# A nanobody against the helices and loops of a HAD hydrolase

The surface covered by the nanobody belonged to a putative hydrolase of the HAD superfamily from Haloferacaceae. It combined a helical face, where aromatic side chains lay among glutamates, with neighbouring loops and helical turns rich in aspartate. All effects on binding described here were computed from predicted structures, and neither the effects nor the structures were measured.

Target sequence: MAAIYVDLDGTLLQYERSFADIFDDACAAVGIDATDEYQQYHLERFFERFTAFDDDPYLAAARDFCREYGLDVDPAVFRDARVEKERAATTVAPNVYDALDTLSTDYALGVLSNGVGYVQRGKLDAHGLTDRFDAIVVSHDVGAMKPDSRLFAVAEDRLPADEHVYVGDSAEDDIDGAVDAGWARTVHVVSDTATCSECRADLHVTPSEFDRIGEVL

Starting nanobody sequence: QVQLVETGGGLVQPGGSLRLSCTASGFTFTYYSDNWVRQAPGKGLEWLSSIFSEGGLTTYADSVKGRFTISRDNAKNTLYLQMNSLQPDDTAVYFCARLGLSESGSFTLYWGQGTQVTVSS

Here is the predicted structure of the unmutated complex.
């Protein structure tokens, strides 16, 4: 029996807008005229809060941002807009749904993601993906971030199996992290398979080839 | 190939000072933060300090605030940790780490191999 864990951002989901665009969209939604200074400051605060495993880096960064510039906007309202615009910026290729439905007949399926729990679950919900997974493991719910083996160990406990398989888009976080945790097979999802010369993955696919991930089994 | 390499560890007496360096190479992130993290014997990872790629905003864990100073030389792609008033419970392997924002929209945390700091008389 095997369990298959899949990364979210860059693997199940693809982004159609940059983080700078998402910031601008959130500002517009709440009546703020975005500037490069605003974007830079907000991103710096988010990185700090995220690295420190704050309970809600999105809200904490929004509070820092609104306070620094004296903005007449409820930080929670900005946070909600920022999260909504991030979610709205994502797409899922149609072949992902059929691929997951096929794999679920024989394997337990999970999500293993670096991120904030309610945000990552919100993206899964928006695309109708949540019910296709038997477990959803997110770094900030656990207090450890890929490639830290502690996150992979939590994933193993949530879906016990003889073998674990990981599908992700990062050679370092996903592939090296899973291999170092002793996971049996890995699939690297990358937009150009020719650029992955040192990747330790068993299979390399593009996002449009997601339905091939079962070939590793 | 991305790489973070720590140097400057060693043996130091209680109350002493030590300066760690971390040289970064191969990275292309527009947005990233550099971090110092340590692991004491038999313990988990402890985050110590961060500095953002631009603007230089710094933060510190309470356990090291006032004793440790993070800084960066962008021309040399080098991160520093100045450690003063060292005590035996500062004994640990010290890692630098870079949190980057990928083109795919996900955060990626890269680690150096670490450098040993031992505070002992």
């Amino acid at each position: 029996m095997a369990a298959i864990y899949v990364d979210l951002d860059g693997t199940l989901l693809q982004y159609e807008r940059s983080f700078a665009d998402i910031f601008d969209d959130a500002c517009a939604a709440v009546g703020i005229d975005a500037t490069d200074e605003y974007q830079q400051y907000h991103l710096e605060r988010f990185f700090e809060r995220f690295t420190a495993f704050d309970d809600d880096p999105y809200l904490a960064a929004a509070r820092d941002f609104c306070r620094e510039y004296g903005l007449d906007v409820d930080p929670a309202v900005f946070r909600d807009a920022r999260v909504e615009k991030e979610r709205a910026a994502t797409t899922v290729a149609p072949n992902v749904y059929d691929a997951l439905d096929t794999l679920s007949t024989d394997y337990a399926l999970g999500v293993l993601s670096n991120g904030v729990g309610y945000v990552q679950r919100g993206k899964l919900d928006a695309h109708g993906l949540t019910d296709r997974f038997d477990a959803i493991v997110v770094s900030h719910d656990v207090g450890a971030m890929k490639p830290d083996s502690r996150l992979f160990a939590v994933a193993e406990d949530r879906l016990p199996a003889d073998e674990h398989v990981y599908v992700g888009d990062s050679a370092e976080d996903d592939i090296d992290g899973a291999v170092d945790a002793g996971w049996a097979r890995t699939v690297h999802v990358v937009s150009d398979t020719a650029t992955c010369s040192e990747c330790r993955a068993d299979l390399h696919v593009t996002p449009s080839e997601f339905d091939r991930i079962g070939e590793v089994l | 190939q991305v790489q973070l390499v720590e140097t400057g560890g060693g043996l130091v007496q209680p109350g002493g000072s030590l300066r760690l360096s971390c040289t970064a190479s191969g990275f292309t992130f527009t947005y990233y933060s550099d971090n110092w993290v340590r692991q004491a014997p038999g313990k988990g990872l402890e985050w110590l300090s961060s500095i953002f790629s631009e603007g230089g905003l710094t933060t510190y864990a309470d356990s090291v605030k006032g004793r440790f100073t993070i800084s960066r030389d962008n021309a040399k792609n080098t991160l520093y940790l100045q450690m003063n008033s060292l005590q035996p419970d500062d004994t640990a392997v010290y890692f630098c780490a870079r949190l980057g924002l990928s083109e795919s929209g996900s955060f990626t945390l890269y680690w150096g191999q670490g450098t040993q700091v031992t505070v002992s008389s």

Each design was made from, and compared with, the parent sequence, meaning the best variant up to that point.

## The aromatic face and its borders

The CDR3 mutations L99H and L101F made the modelled interaction much weaker. Binder Leu99 had rested on target Phe47 and binder Leu101 on target Phe19, but the variant could not be placed reliably. A polar imidazole or a bulkier ring may have fitted this hydrophobic patch poorly.

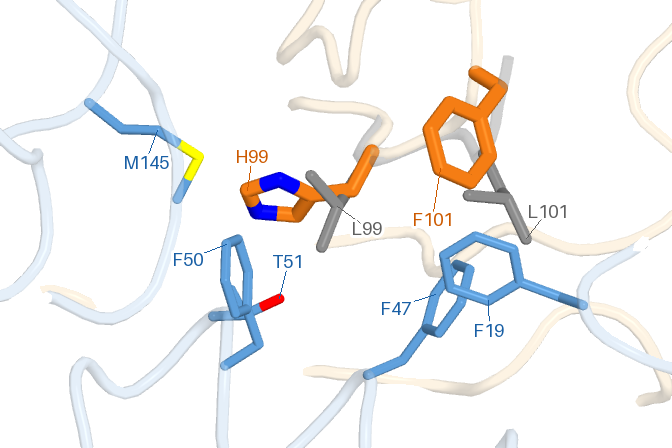
L99H and L101F laid onto the parent pose near target Phe19 and Phe47, with old side chains gray, new ones orange and target residues blue. Each close-up shows one of several predicted models, with close polar atoms joined by dashes; only those that persist from model to model count as bonds in the text.

With Y31I in CDR1, the modelled interaction grew stronger. Binder Tyr31 had hydrogen-bonded to target Gln39 and touched target Leu43, whereas isoleucine lay against target Phe47, suggesting that compact nonpolar packing was worth more than that bond. Binder Ser106 also gained a hydrogen bond to the backbone of target Asp9. This design became the parent sequence.

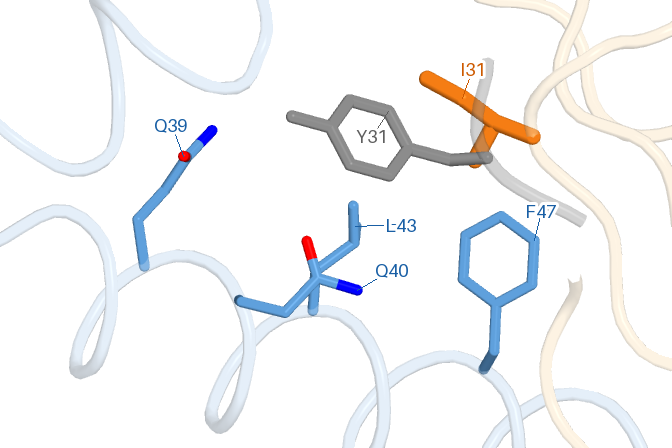
Y31I beside target Gln39, Leu43 and Phe47.

Combining S33R in CDR1 with F107M in CDR3 greatly weakened the predicted interaction. Binder Ser33 had touched target Phe47, while binder Phe107 had nestled among target Phe19, Phe46, Phe47 and Phe50. No dependable pose remained, perhaps because arginine crowded the face or methionine could not replace a flat ring.

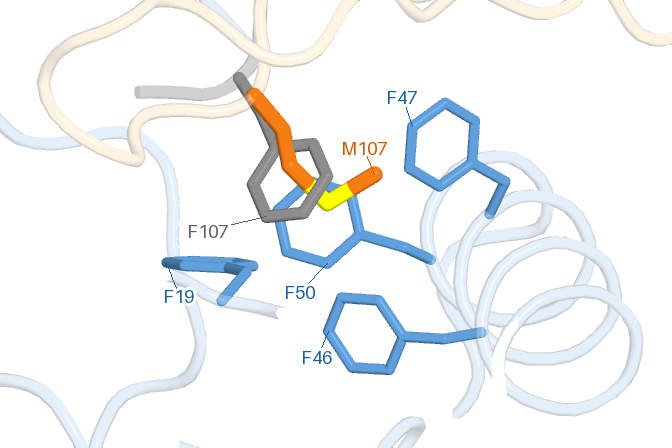
F107M among target Phe19, Phe46, Phe47 and Phe50.

A much weaker modelled interaction followed from S33I and F52R. The CDR2 ring of binder Phe52 had spanned target Leu43, Glu44 and Phe47, and the variant had no credible placement. Charge on this packing surface, or a branched side chain replacing the binder's small Ser33, could have been responsible.

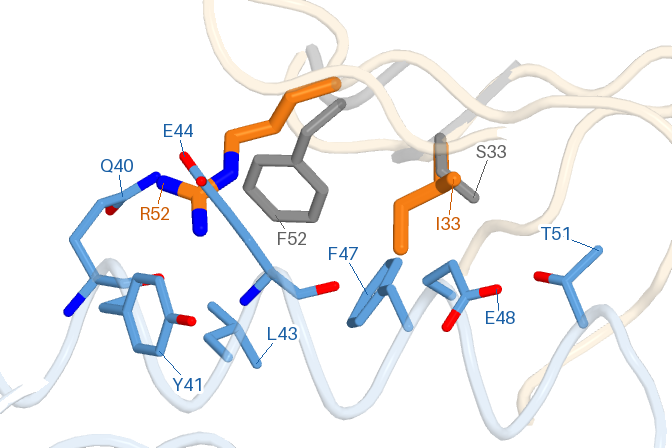
F52R and S33I superimposed on the parent pose near target Leu43, Glu44 and Phe47.

G105R in CDR3 left the modelled interaction about the same. Where glycine had only grazed the surface, arginine lay along target Tyr15, Ser18 and Phe19 and hydrogen-bonded to the backbone of target Arg17. The added contacts brought no evident benefit, and the mutation was not kept.

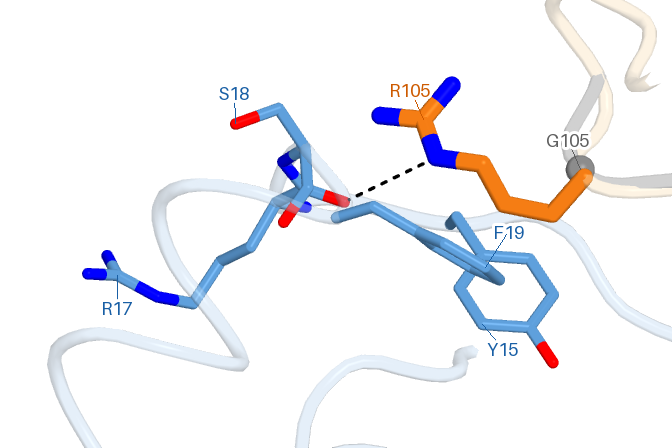
G105R alongside target Tyr15, Arg17, Ser18 and Phe19.

When Y32F and F52M were paired, the computed interaction became far weaker, with no trustworthy pose. Binder Tyr32 in CDR1 had only brushed target Phe47, so losing the broad contact of binder Phe52 was a plausible cause, although the tyrosine hydroxyl might have supported its own loop.

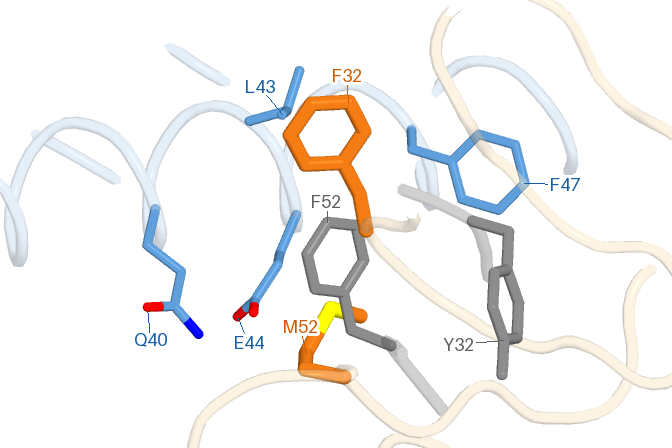
F52M and Y32F near target Leu43, Glu44 and Phe47.

## CDR3 and the aspartate cluster

Y32F together with S106T also weakened the modelled interaction sharply. Binder Ser106 had bonded to the backbone of target Asp9, but the variant's position was uncertain. Threonine retains a hydroxyl, which suggested crowding by its methyl group or an effect of Y32F, never tested alone.

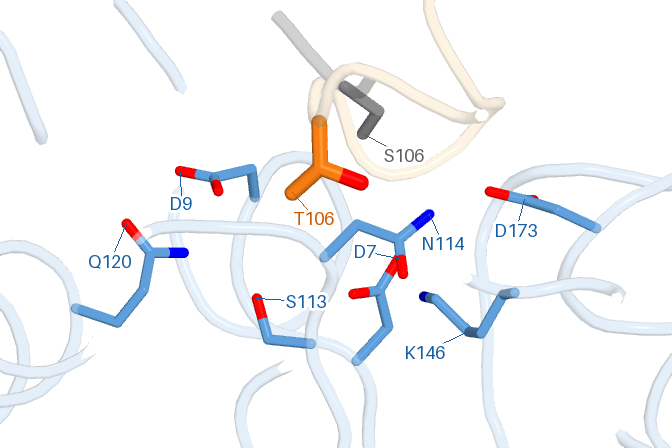
S106T laid onto the parent pose near target Asp7, Asp9 and Asn114.

S106N and T108S strengthened the modelled interaction and were carried forward. Binder Asn106 kept the backbone bond to target Asp9 and added a hydrogen bond to target Asp169, while binder Ser108 held target Asp173 as threonine had. Nearby, binder Leu109 and Tyr110 gained hydrogen bonds to the backbones of target Lys146 and Asp173, respectively, suggesting a better seated loop.

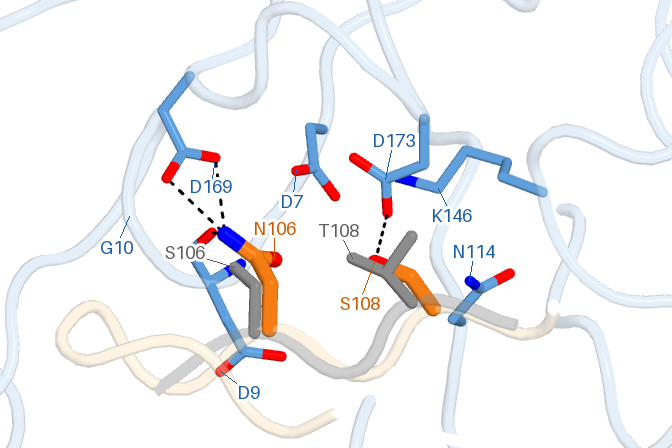
S106N and T108S with target Asp9, Lys146, Asp169 and Asp173.

The predicted interaction was essentially unchanged by S104K, which was not retained. Binder Ser104 had hydrogen-bonded to target Asp169, whereas lysine leaned on target Gly10 and Asp169 without a salt bridge. New contacts here and elsewhere may have offset the lost bond.

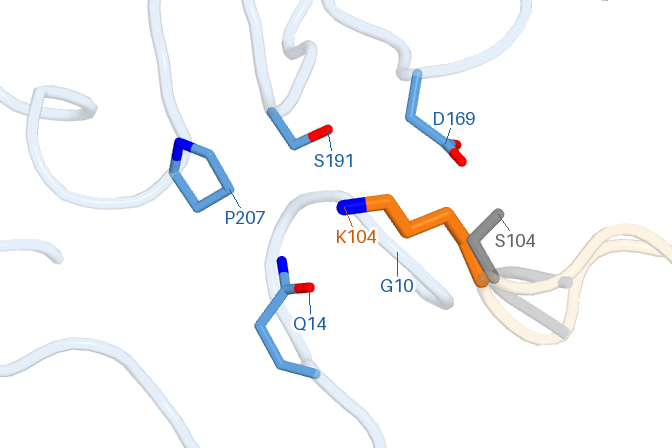
S104K beside target Gly10 and Asp169.

## The CDR2 and CDR3 flanks

L57F and N106S produced a stronger modelled interaction and a new parent sequence. In CDR2, binder Leu57 had touched only target Glu44, while phenylalanine covered target Gln40, Tyr41 and Glu44. The restored binder Ser106 gave up target Asp169 but kept the backbone bond to target Asp9. The ring's wider coverage was a plausible source of the gain, though neither mutation was isolated.

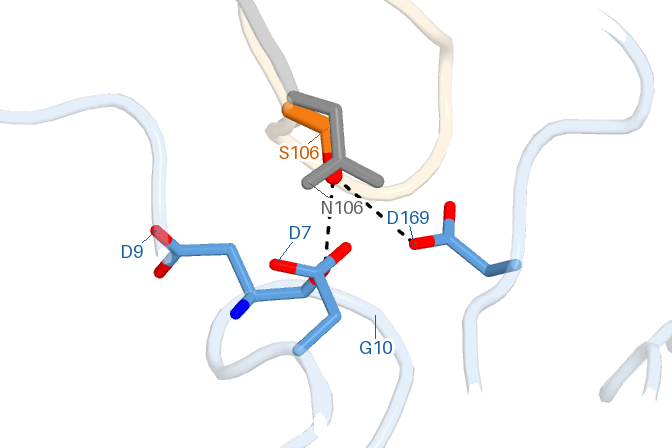
N106S near target Asp9 and Asp169.

With F57R and E103P, the modelled interaction became weaker. Binder Arg57 formed a salt bridge with target Glu44 and still met target Tyr41, but no longer reached target Gln40. Binder position 103 made no lasting contact in either form. The charge pair may have repaid the lost ring poorly, or proline may have constrained CDR3.

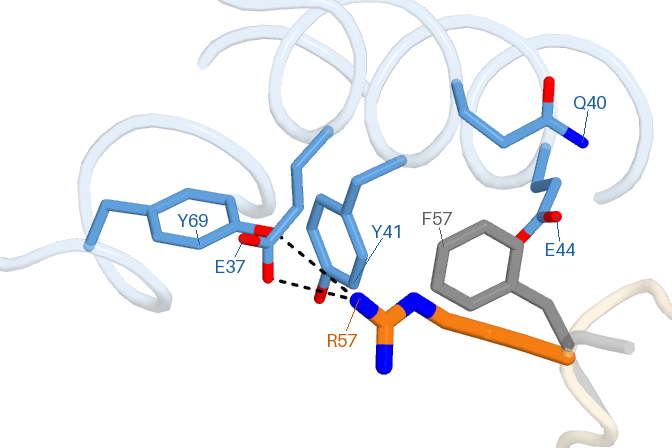
F57R with target Gln40, Tyr41 and Glu44.

The design carrying F57Y and S108K had a far weaker predicted interaction. Binder Tyr57 left target Gln40 and Tyr41 and hydrogen-bonded to target Arg45. Binder Lys108 formed salt bridges with target Asp169, Asp173 and Asp174, yet binder Leu109 and Tyr110 lost their bonds to the target backbone. Complementary charge apparently could not make up for disturbed seating on the two flanks.

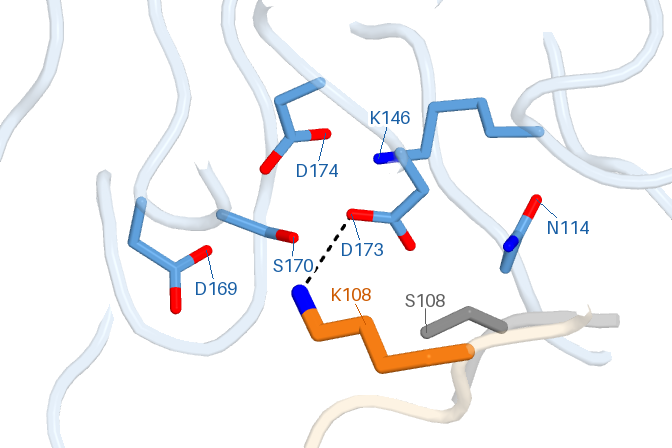
S108K among target Asp169, Asp173 and Asp174.

L101I and S104N weakened the modelled interaction greatly. Binder Ile101 still met target Phe19 and Phe47, and binder Asn104 still bonded to target Asp169. Binder Phe57 lost its contact with target Glu44, but the contacts did not explain so large a decline.

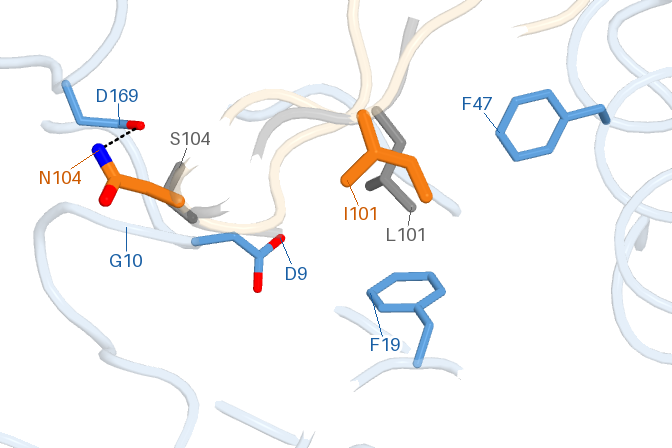
S104N and L101I near target Phe19, Phe47 and Asp169.

After S108H and L109H, the computed interaction was much weaker and no reliable arrangement emerged. Binder Ser108 had bonded to target Asp173, and binder Leu109 had rested against target Phe53 and Met145. Histidine may have been too large for the first site or too polar for the second.

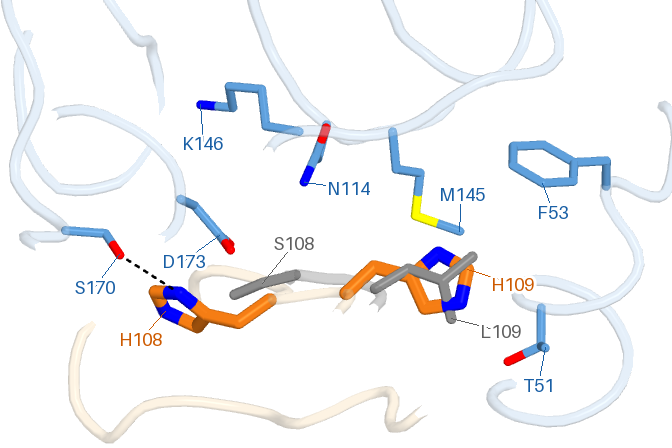
L109H and S108H near target Phe53, Met145 and Asp173.

The single CDR2 mutation E54Y made the modelled interaction far weaker. Tyrosine pressed against target Gln40, which glutamate had scarcely reached, but binder Asn35 parted from target Thr51 and binder Phe57 from target Glu44. Accommodating the ring may have shifted the nanobody along the helix.

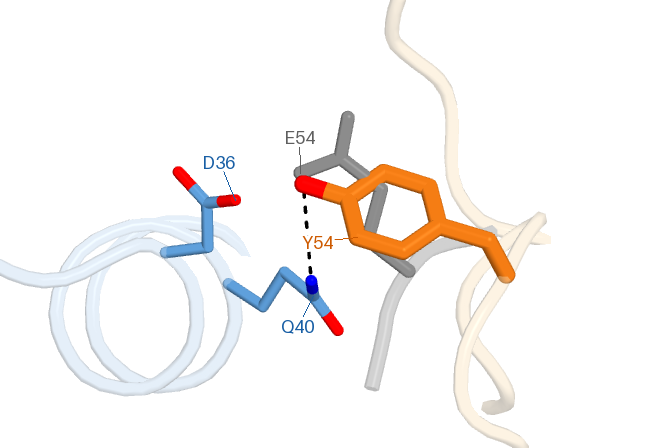
E54Y near target Asp36 and Gln40, with the parent binder laid onto the new pose.

Pairing G55T with L109W substantially weakened the predicted interaction. Binder Thr55 gained a hydrogen bond to target Glu44 where glycine had made no stable contact. Binder Trp109 kept target Met145 and reached target Thr51 and Asp173, but lost target Phe53 and the backbone bond to target Lys146. The large indole may have displaced CDR3, or CDR2 may have needed glycine's flexibility.

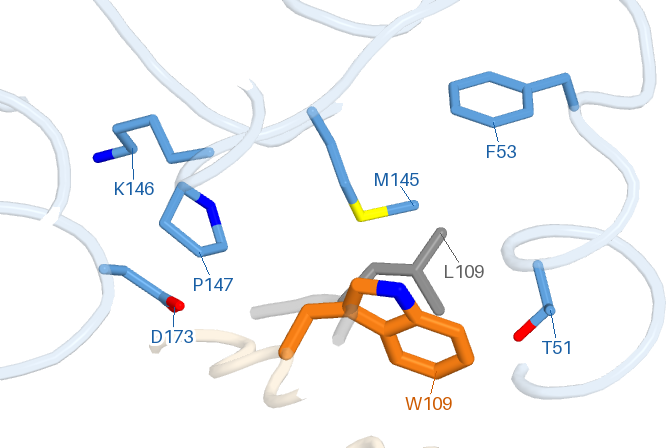
L109W beside target Thr51, Phe53, Met145 and Lys146.

The modelled interaction was much weaker with E54D and S108G, and the pose was unresolved. Binder Glu54 had only skimmed target Gln40, whereas binder Ser108 had bonded to target Asp173. Glycine removed the hydroxyl and may have loosened CDR3, although the shorter acid could also have contributed.

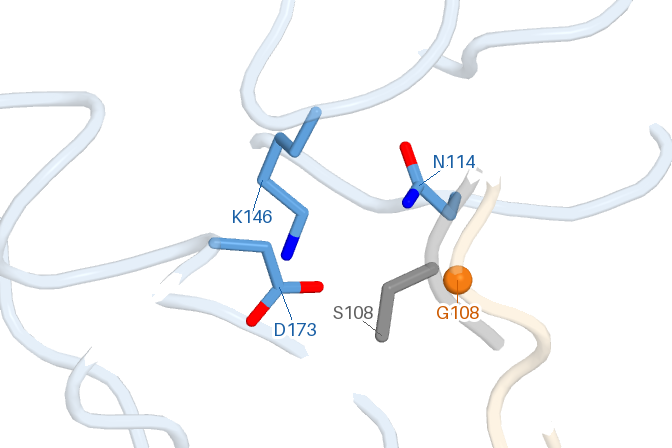
S108G superimposed on the parent pose near target Asn114, Lys146 and Asp173.

F57R with L99D gave a far weaker computed interaction and no convincing placement. Binder Phe57 had covered target Gln40, Tyr41 and Glu44, and binder Leu99 had sat among target Phe47, Phe50 and Met145. Since the other design containing F57R had suffered less, a carboxylate in this nonpolar pocket probably added to the loss.

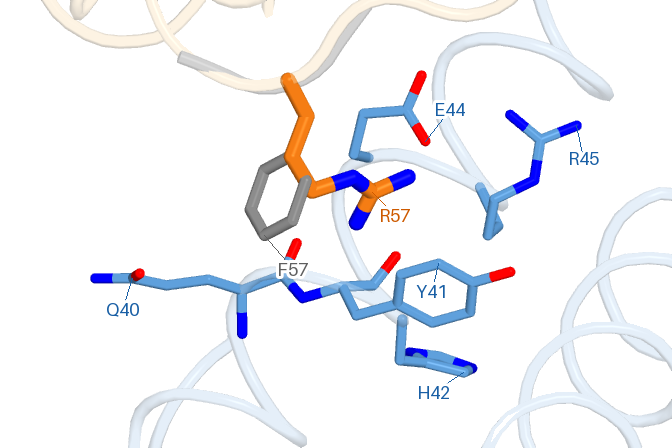
F57R laid onto the parent pose near target Gln40, Tyr41 and Glu44.

## The interface as a whole

The best design came from the L57F and N106S step and differed from the start by Y31I, L57F and T108S. Its modelled interaction was much stronger than that of the starting nanobody, and its interface was predicted with confidence.

Final nanobody sequence: QVQLVETGGGLVQPGGSLRLSCTASGFTFTIYSDNWVRQAPGKGLEWLSSIFSEGGFTTYADSVKGRFTISRDNAKNTLYLQMNSLQPDDTAVYFCARLGLSESGSFSLYWGQGTQVTVSS

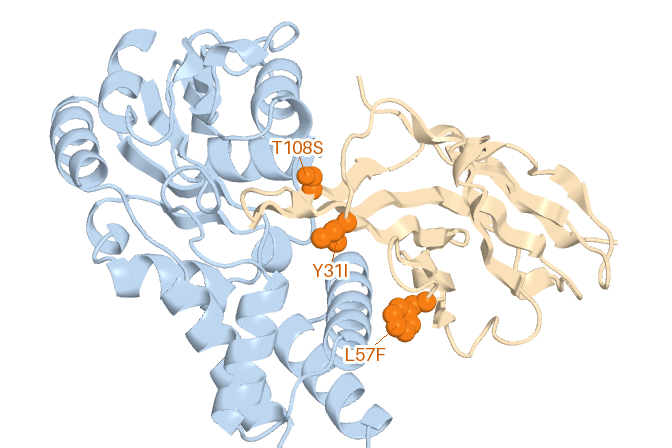
The whole final complex, with the target pale blue, the binder pale orange and the side chains changed by Y31I, L57F and T108S as orange spheres.

The predictions favored hydrophobic cover for target Phe47 and its aromatic neighbours, supplied by binder Ile31, Phe52, Leu99, Leu101 and Phe107, with a small Ser33 alongside. On the flanks they favored binder Phe57 over target Gln40, Tyr41 and Glu44, and binder Leu109 against target Phe53 and Met145. Small hydroxyl side chains at binder positions 104, 106 and 108 suited target Asp169, the Asp9 backbone and Asp173, although the binder tolerated Lys104 and Asn106.

The predictions argued against charge in the aromatic patch, loss of the binder's Phe52 or Phe107 ring, and added bulk at binder positions 54, 108 and 109, though most of that evidence came from paired mutations. Despite the acidic surface, no design that added lysine or arginine improved the modelled interaction. What this target favored in the models was close nonpolar fit, bordered by short hydrogen-bonding side chains.